# Shaping an antibody interface on a DUF3024 domain

An arginine on one strand of the target stood at the heart of this site, offering both a positive charge and a long, flat side chain to pack against. The target was a DUF3024 domain-containing protein from Quatrionicoccus australiensis, and the binder was an antibody Fv with heavy (HC) and light (LC) chains. Every structure and outcome here came from computational prediction, not laboratory measurement.

Target sequence: MTLPVLIRHLAQTKIEAYCNQRLPAHLPEQVRIDIEIDGDAVTLVESRPHFQHPERWSRLPVARFCFNPASNTWTLFRPHFGPHETWLPYPAKPERDLEKLISLLDTDQTGAFWG

Starting Fv: VH: EVQLVQSGAEVKKPGASVKVSCKASGYIIAFDATYWVRQAPGQGLEWIGEIFLLLDEINFNEKFKSRATLTVDTSTSTAYLELSSLRSEDTAVYYCARLSKQFYWGQGTLVTVSS VL: DIQMTQSPSSLSASVGDRVTITCKASQNINNKLAWFQQKPGKAPKGLIYSASWLQSGVPSRFSGSGSGTDFTLTISSLQPEDFATYYCQQDGSTPYTFGQGTKVEIK

In silico complex, binder last:
């Protein structure tokens, strides 16, 4: 299932604003936060040049927001770094207001997102 | 703040059992894996196993599988390692650790097995 | 089980030196490698996760590199507080195995 165009646009705008606040312009240009949209999910990824092939980017997943159009809510997921990378639910209720979940991501009380 | 606080040192005779506790704060213990590692005097680190309630996963190093039991009490936010049929070569410092994006370690519990 | 072999077993270096420790896995572990520092009588402390990502609060003189089977921990300018034993660990396949350790002594 894919994000409705308006929902996708609003989510991208809010999440981009957050990412800009998180990484001030004076940070080294070799570290960035990318926003990836696939299906009903918006994924945040921290990227930097690959250690061996600097023309490529190494990726580290940070967070994922999944939209449920039936309930008009967002669910926050955290990365799992076991043998195979996957996404696990963050212990928070689904929210209609994406900014509530962005606040949980930013606070990162458990260290699951930014460590 | 994420913290792991372990129970105090234990002295046991061969053939006995020991149960080491690991109290977690700053996160929901069921939502991350708890690792158990030991270090014999003057030796390196040895992984014992892991427990991850959210994924219903308990994995052991085969060396310990017949003697080790891993549990988590979510009401007290405490993980336990129980090791039975103790031998003198089980004398070690036992550590719990949380693997999330980063590693968080308990302070260690010395278990001495002597007759 | 995946065997992790560190080199060297020990080394002596002066403050300010660049120190390099290597870790070799017996099979491909992609980037599933962590580095730990341990001082005598203390629990290990995480330095690097996922081969090259610095743990929060770790000084920038520490760096990790490698993928597949060959991995390196580098200390760009050794400090007195860096005297410790360093361990690598693979966390790509259970049992999660450690290297034997590298003791770094400061002259």
């Amino acid at each position: 299932m894919t994000l409705p165009v308006l929902i996708r646009h609003l989510a991208q705008t809010k999440i981009e604003a957050y990412c800009n606040q998180r990484l001030p312009a004076h940070l080294p240009e070799q570290v960035r936060i990318d926003i990836e949209i696939d299906g009903d999910a918006v994924t945040l990824v921290e990227s930097r040049p690959h250690f061996q092939h600097p023309e490529r980017w190494s990726r580290l997943p940070v967070a994922r927001f999944c939209f449920n159009p039936a309930s008009n809510t967002w669910t926050l997921f955290r990365p799992h770094f076991g043998p195979h990378e996957t996404w696990l639910p963050y212990p928070a209720k689904p929210e209609r207001d994406l900014e509530k979940l962005i606040s949980l991501l930013d606070t990162d009380q458990t260290g699951a997102f930014w460590g | 703040e994420v913290q792991l606080v372990q129970s105090g040192a234990e002295v046991k005779k061969p053939g006995a059992s020991v149960k080491v506790s690991c109290k977690a704060s700053g996160y929901i213990i069921a939502f991350d894996a708890t690792y158990w590692v030991r270090q014999a005097p003057g030796q390196g680190l040895e992984w014992i196993g892991e427990i991850f309630l959210l994924l219903d996963e308990i994995n052991f190093n085969e060396k310990f599988k017949s003697r080790a039991t891993l549990t988590v009490d979510t009401s007290t936010s405490t993980a336990y390692l129980e090791l039975s049929s103790l031998r003198s070569e089980d004398t070690a410092v036992y550590y719990c650790a949380r693997l999330s994006k980063q590693f968080y370690w308990g302070q260690g519990t010395l278990v001495t097995v002597s007759s | 089980d995946i065997q992790m072999t560190q080199s060297p077993s020990s080394l002596s270096a002066s403050v300010g030196d660049r120190v390099t420790i290597t870790c070799k896995a017996s099979q491909n572990i992609n980037n599933k490698l962590a580095w730990f520092q341990q001082k005598p009588g203390k629990a290990p402390k995480g330095l690097i996760y996922s081969a090259s990502w610095l743990q929060s609060g770790v000084p920038s003189r520490f760096s990790g590199s490698g993928s597949g089977t060959d991995f390196t921990l580098t200390i760009s300018s050794l400090q007195p507080e860096d005297f410790a034993t360093y361990y690598c660990q693979q966390d790509g396949s259970t049992p999660y195995t450690f290297g034997q350790g590298t003791k770094v002594e400061i002259k």

Numbering ran sequentially along each chain. Initially, the HC met target R78, L88 and the C-terminal tail, while the LC lay across target R48 and L60. Each design was made from, and compared with, the best one so far, called the parent.

## Target R78 and the neighboring strands

HC I28→L and HC S100→R, placed together in the starting design, shifted predicted binding very unfavorably. HC I28 had packed against target P91, and HC S100 had hydrogen-bonded to target R78. The variant had no reliable pose. An arginine beside target R78 might have caused repulsion or crowding, but the leucine could also have contributed.

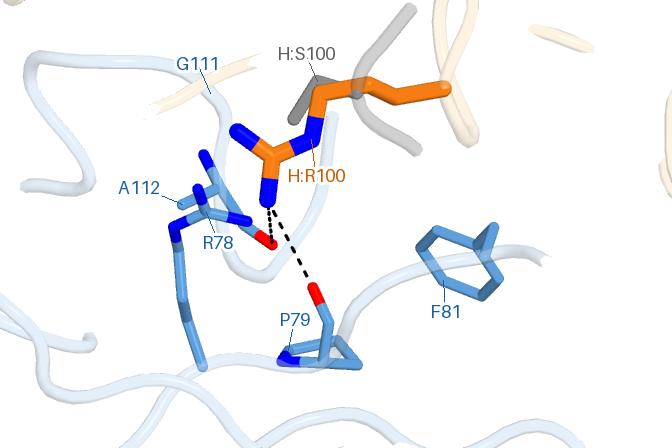
HC S100→R near target R78, P79 and F81, with the old side chain in gray, the new one in orange and target residues in blue. Each close-up shows one of several predicted models, with close polar atoms joined by dashes; some don't hold up in repeat predictions, and the text doesn't count them.

With the parent as the baseline, HC D32→Y raised predicted affinity. The aspartate had formed a salt bridge with target R78, whereas the tyrosine packed against R78 and target T110 and hydrogen-bonded to T110. HC S100 lost its bond to R78, but HC K101 and Q102 gained contacts with the target's tail. An aromatic ring can lie along an arginine, and here that apparently outweighed charge pairing. This design became the parent.

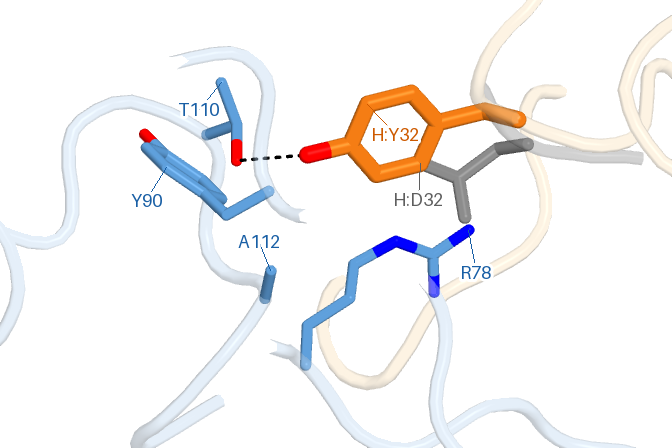
HC D32→Y beside target R78, Y90, T110 and A112.

As a variant of this parent, the design with HC F52→I and LC Y49→R was predicted to be a much weaker binder. HC F52 had rested on target H80 and L88, and LC Y49 on target L60, F81 and G115. Two aromatic surfaces disappeared at once, and no trustworthy pose remained to show which mattered.

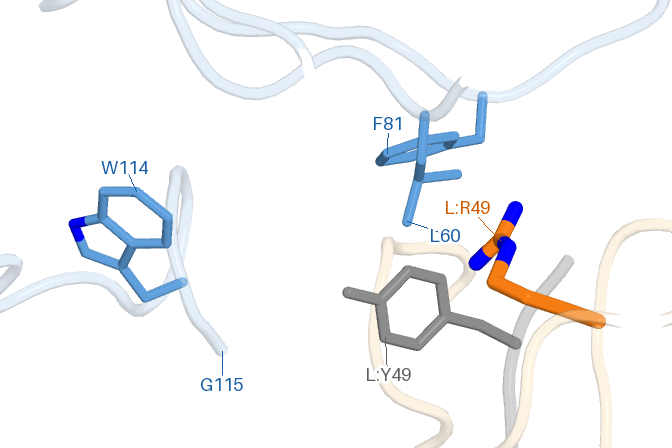
LC Y49→R near target L60, F81, W114 and G115.

The HC F31→E variant's engagement with the target faded sharply in the model. The phenylalanine had packed on target P91 while its backbone hydrogen-bonded to target R78. The glutamate design could not be placed with confidence. Proline pairs well with aromatic rings, so losing the ring probably cost more than a negative charge near R78 could repay.

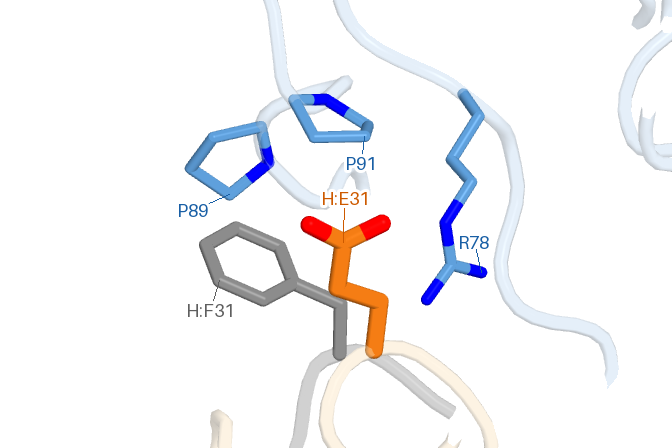
HC F31→E near target R78, P89 and P91.

There was reason to expect that LC Y49→D with LC W53→F made binding much weaker. LC W53 had spread across target E46, R48, S58 and L60, and LC Y49 had also covered L60. No dependable pose emerged. A smaller ring and a carboxylate plausibly covered this leucine poorly, though their effects were not separated.

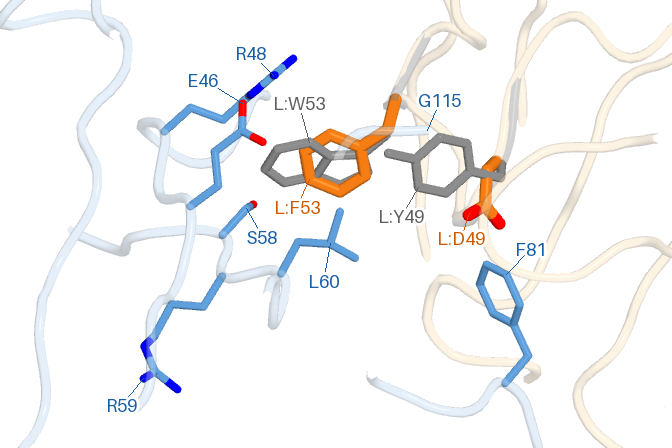
LC W53→F and LC Y49→D, laid onto the earlier design's pose, near target E46, R48, L60 and F81.

## The target's tail and F81

A variant with HC F31→Y and HC Q102→K was built from the parent, and it was predicted to be the stronger binder. HC Y31 preserved the packing on target P91 and the backbone bond to target R78. HC K102 kept the backbone bond and packing with target G111 and also reached target G115. LC Y49 and S56 gained hydrogen bonds to the backbone of target W114 and G115, respectively. A better-held tail may explain the gain, although neither substitution was tested alone. Both were carried forward.

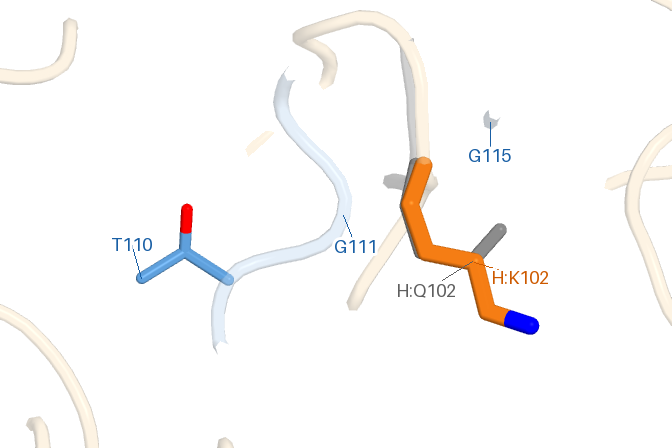
HC Q102→K beside target T110, G111 and G115.

LC Y49→R and LC G92→A, placed in the new parent, shifted predicted binding favorably. LC R49 packed on target F81, giving up the tyrosine's contacts with target L60, W114 and G115. LC A92, like the glycine, only grazed target P83. LC Y96 gained packing on P83 and HC R98 bonded to the target G111 backbone, while HC Y32 lost its bond to target T110 and HC L55 left target H80.

Arginine against phenylalanine can form a cation–π interaction, but credit could not be assigned to either substitution. The earlier loss with LC R49 may therefore have reflected HC F52→I or the different parent. This design became the parent.

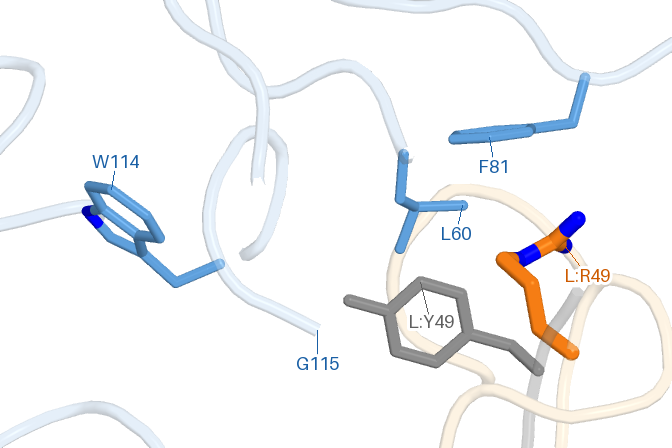
LC Y49→R beside target L60, F81, W114 and G115.

Against that baseline, HC G26→D with LC S56→K kept predicted affinity about level. HC position 26 remained peripheral to target T110. LC K56 packed on target G115 in place of the serine's hydrogen bonds and came near the like charge of target R22. HC K102 gained a backbone bond to target G111 as HC R98 lost its own. The exchanges seemed to cancel, and the parent was retained.

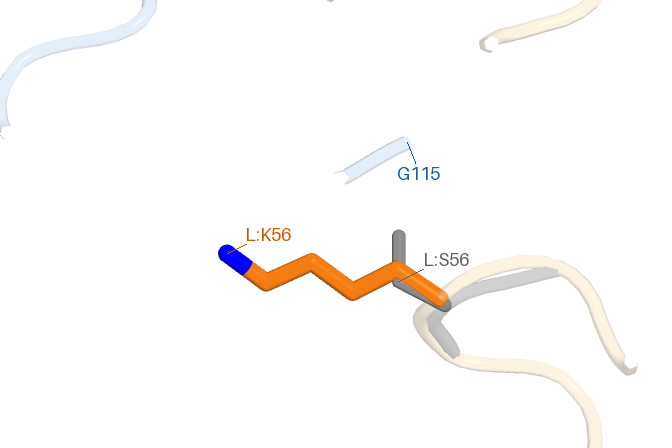
LC S56→K beside target G115.

## The patches at target T110, L88 and P83

The design with HC Y27→W and HC L55→G was predicted to bind far more weakly than the parent. HC W27 still packed on target T110, but glycine left no side chain to meet target L88 as the leucine had. LC S52 also lost its backbone bond to target R48. Lost hydrophobic cover on L88 was a plausible cause, though the bulkier tryptophan could not be excluded.

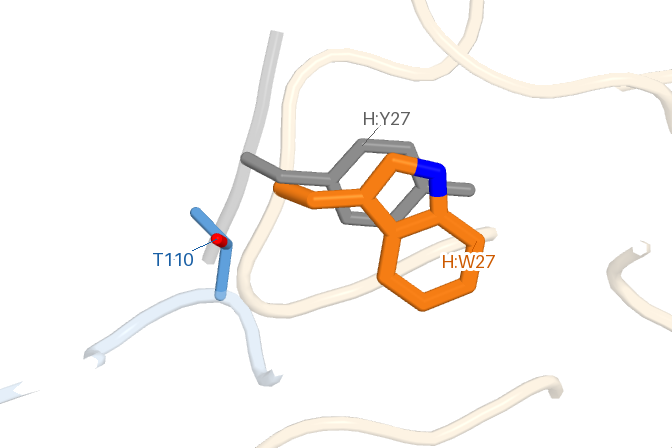
HC Y27→W beside target T110.

With LC S50→E and LC D91→N, modelled engagement remained about steady. Both original residues had only skimmed the target. LC E50 now packed on target L60 and LC N91 hydrogen-bonded to the target F81 backbone. LC K32 replaced LC Y96 against target P83, and LC S56 lost a bond to target G115. The new contacts brought no evident net benefit, and neither substitution was kept.

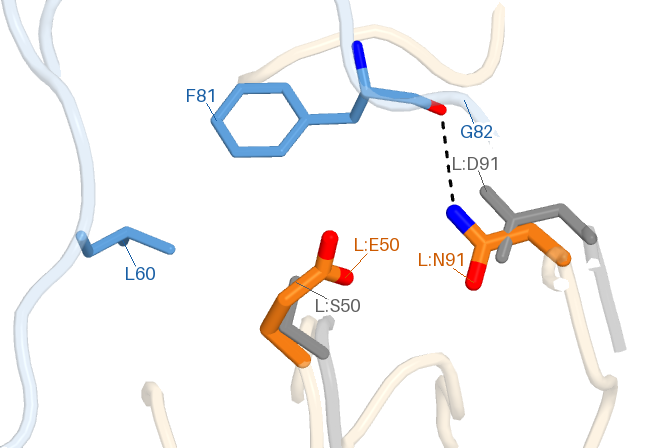
LC S50→E and LC D91→N near target L60, F81 and G82.

HC Y32→D together with LC Y96→I was expected to make binding weaker. The aspartate scarcely reached target R78, where the tyrosine had packed, while LC I96 still met target P83. The pose moved, taking HC V2 and Y27 off target T110 and HC I28 from target P91 to T110. This fitted the idea that the ring at HC position 32 helped seat the chain, with the LC change's share unknown.

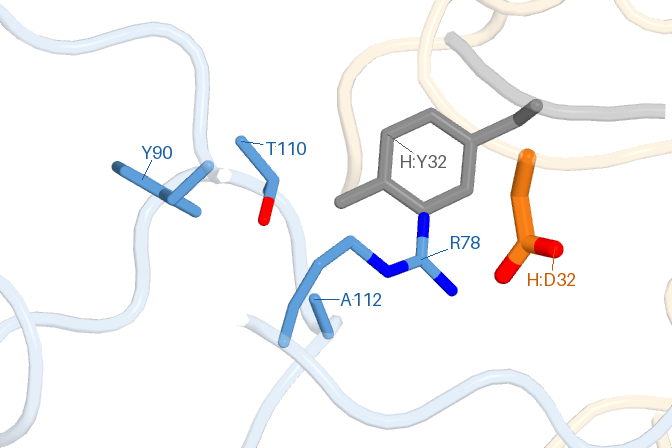
HC Y32→D near target R78, Y90, T110 and A112.

The HC Y27→L and LC Y96→V variant, built from the same parent, was the weaker binder in the prediction. HC L27 only brushed target T110, and LC V96 no longer held target P83. HC R98 lost its bonds to the backbone of target T110 and G111. HC G26 and Y32 picked up tail contacts, but these apparently did not offset replacing two rings with smaller side chains.

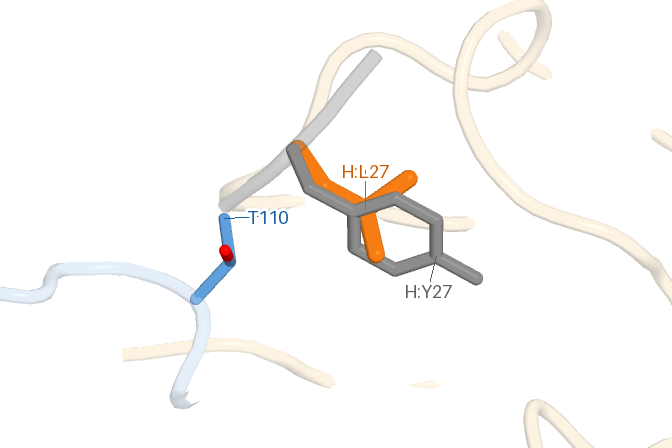
HC Y27→L beside target T110.

Placing HC Y32→D and HC L55→Q in the parent shifted predicted binding strongly for the worse. This time the aspartate did form a salt bridge with target R78, and HC Q55 still packed on target L88. However, HC V2, R98 and K101 lost contacts with target T110, G111 and P61, respectively. The salt bridge did not rescue the design, and polar glutamine was probably a poorer partner for L88.

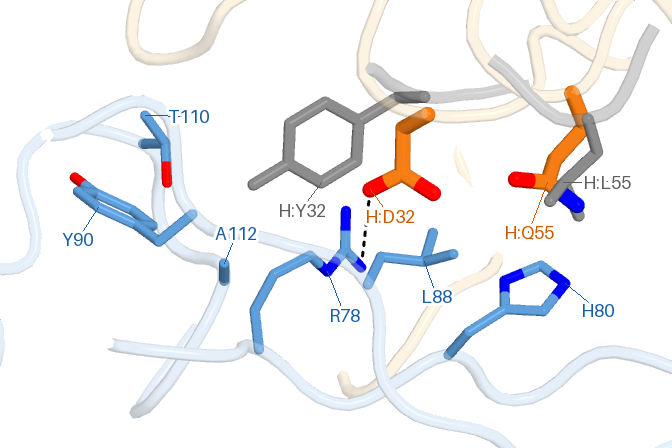
HC Y32→D and HC L55→Q near target R78, H80, L88 and T110.

Relative to the parent, HC L54→W greatly lowered predicted affinity. The tryptophan kept the leucine's packing on target L88 and added target P89, while HC K101 lost target A112 and LC S56 lost a bond to target G115. These contacts did not explain so large a drop. The bulky ring may have disturbed the fit across the interface.

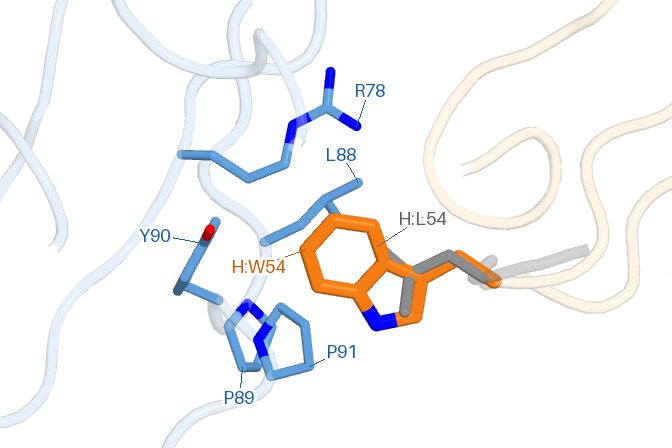
HC L54→W, with the old binder laid onto the new pose, near target L88, P89 and P91.

As a variant of the parent, HC Y31→F with HC Y32→N was a weaker predicted binder. HC F31 retained target R78 and P91 but exchanged target P89 for T110. HC N32 bonded to the T110 backbone instead of packing on R78. HC V2 and Y27 left T110, and HC I28 left P91. This resembled the rearrangement seen with HC Y32→D and LC Y96→I, again suggesting a role for the ring at HC position 32.

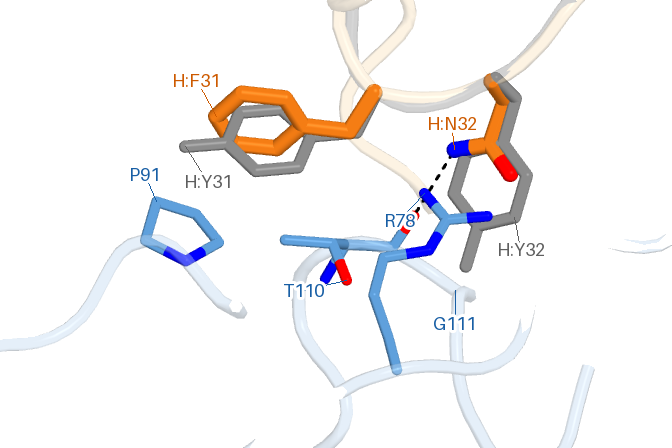
HC Y31→F and HC Y32→N, with the old binder laid onto the new pose, near target R78, P91 and T110.

## Around target L60

The engagement of the HC K101→R and LC D91→E variant stayed about the same in the model. The lysine had packed among target L60, F81 and the tail, bonding to the backbone of target P61 and F113. Arginine kept much of the packing but traded those bonds for a salt bridge with target E46. LC E91 remained marginal, like the aspartate. Either long, positive side chain seemed to suit this pocket, and the parent stayed.

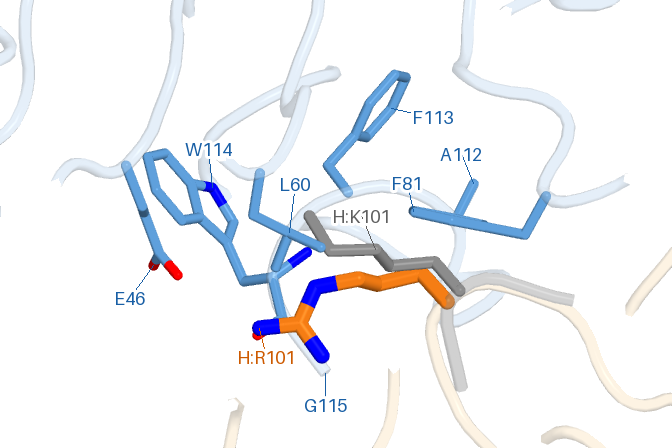
HC K101→R among target E46, L60, F81 and F113.

LC L54→S was expected to make binding neither stronger nor weaker. Neither residue made a lasting contact with the target, which probably explained the tolerance, although LC D91 gained packing on target G82. The substitution was not kept.

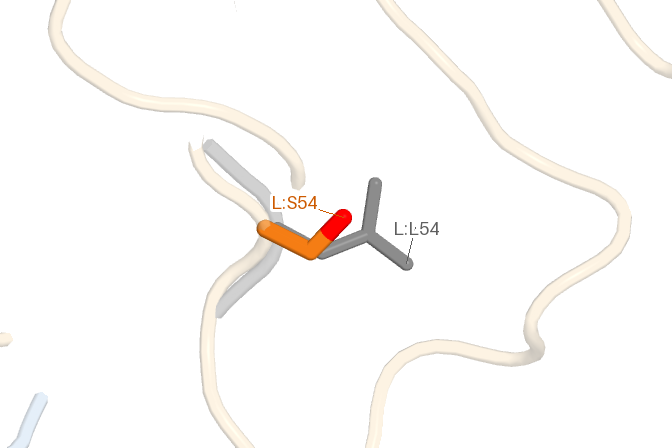
LC L54→S, with no target residue close enough to be drawn.

## The whole interface

The best design carried HC F31→Y, D32→Y and Q102→K with LC Y49→R and G92→A. It was predicted to bind far better than the starting Fv, with a confidently modelled interface.

Final Fv: VH: EVQLVQSGAEVKKPGASVKVSCKASGYIIAYYATYWVRQAPGQGLEWIGEIFLLLDEINFNEKFKSRATLTVDTSTSTAYLELSSLRSEDTAVYYCARLSKKFYWGQGTLVTVSS VL: DIQMTQSPSSLSASVGDRVTITCKASQNINNKLAWFQQKPGKAPKGLIRSASWLQSGVPSRFSGSGSGTDFTLTISSLQPEDFATYYCQQDASTPYTFGQGTKVEIK

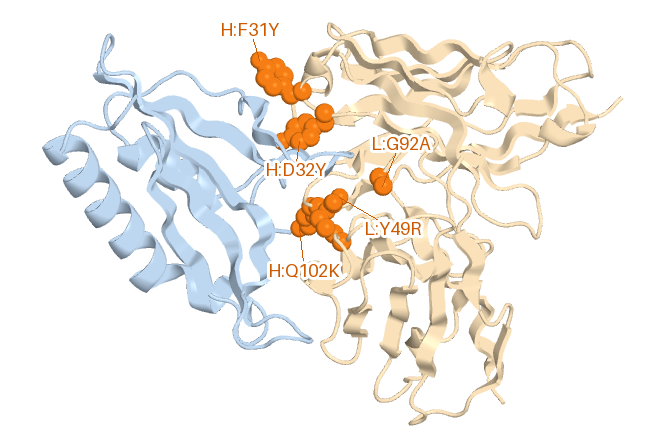
The final complex, with the target in pale blue, the binder in pale orange and side chains that differ from the start as orange spheres.

The predictions favored aromatic rings at HC positions 31 and 32, against target P91 and R78. They favored the existing hydrophobic set of HC F52, L54 and L55 around target L88, and a long, positive side chain at HC position 101 among target L60, F81 and the tail. The best design also held the tail's backbone through HC R98 and LC S56, and placed HC Y27 on target T110, LC W53 across target R48 and L60, LC R49 on target F81 and LC Y96 on target P83. Support for many of these choices came only from paired substitutions.

The models argued against swapping the HC 31 or 32 rings for acidic or small polar residues, and against tryptophan at HC position 54. Less directly, they disfavored arginine at HC position 100, glycine or glutamine at HC position 55, and shrinking the other contacting rings. Overall, they favored close packing and backbone hydrogen bonds over added salt bridges or sheer bulk.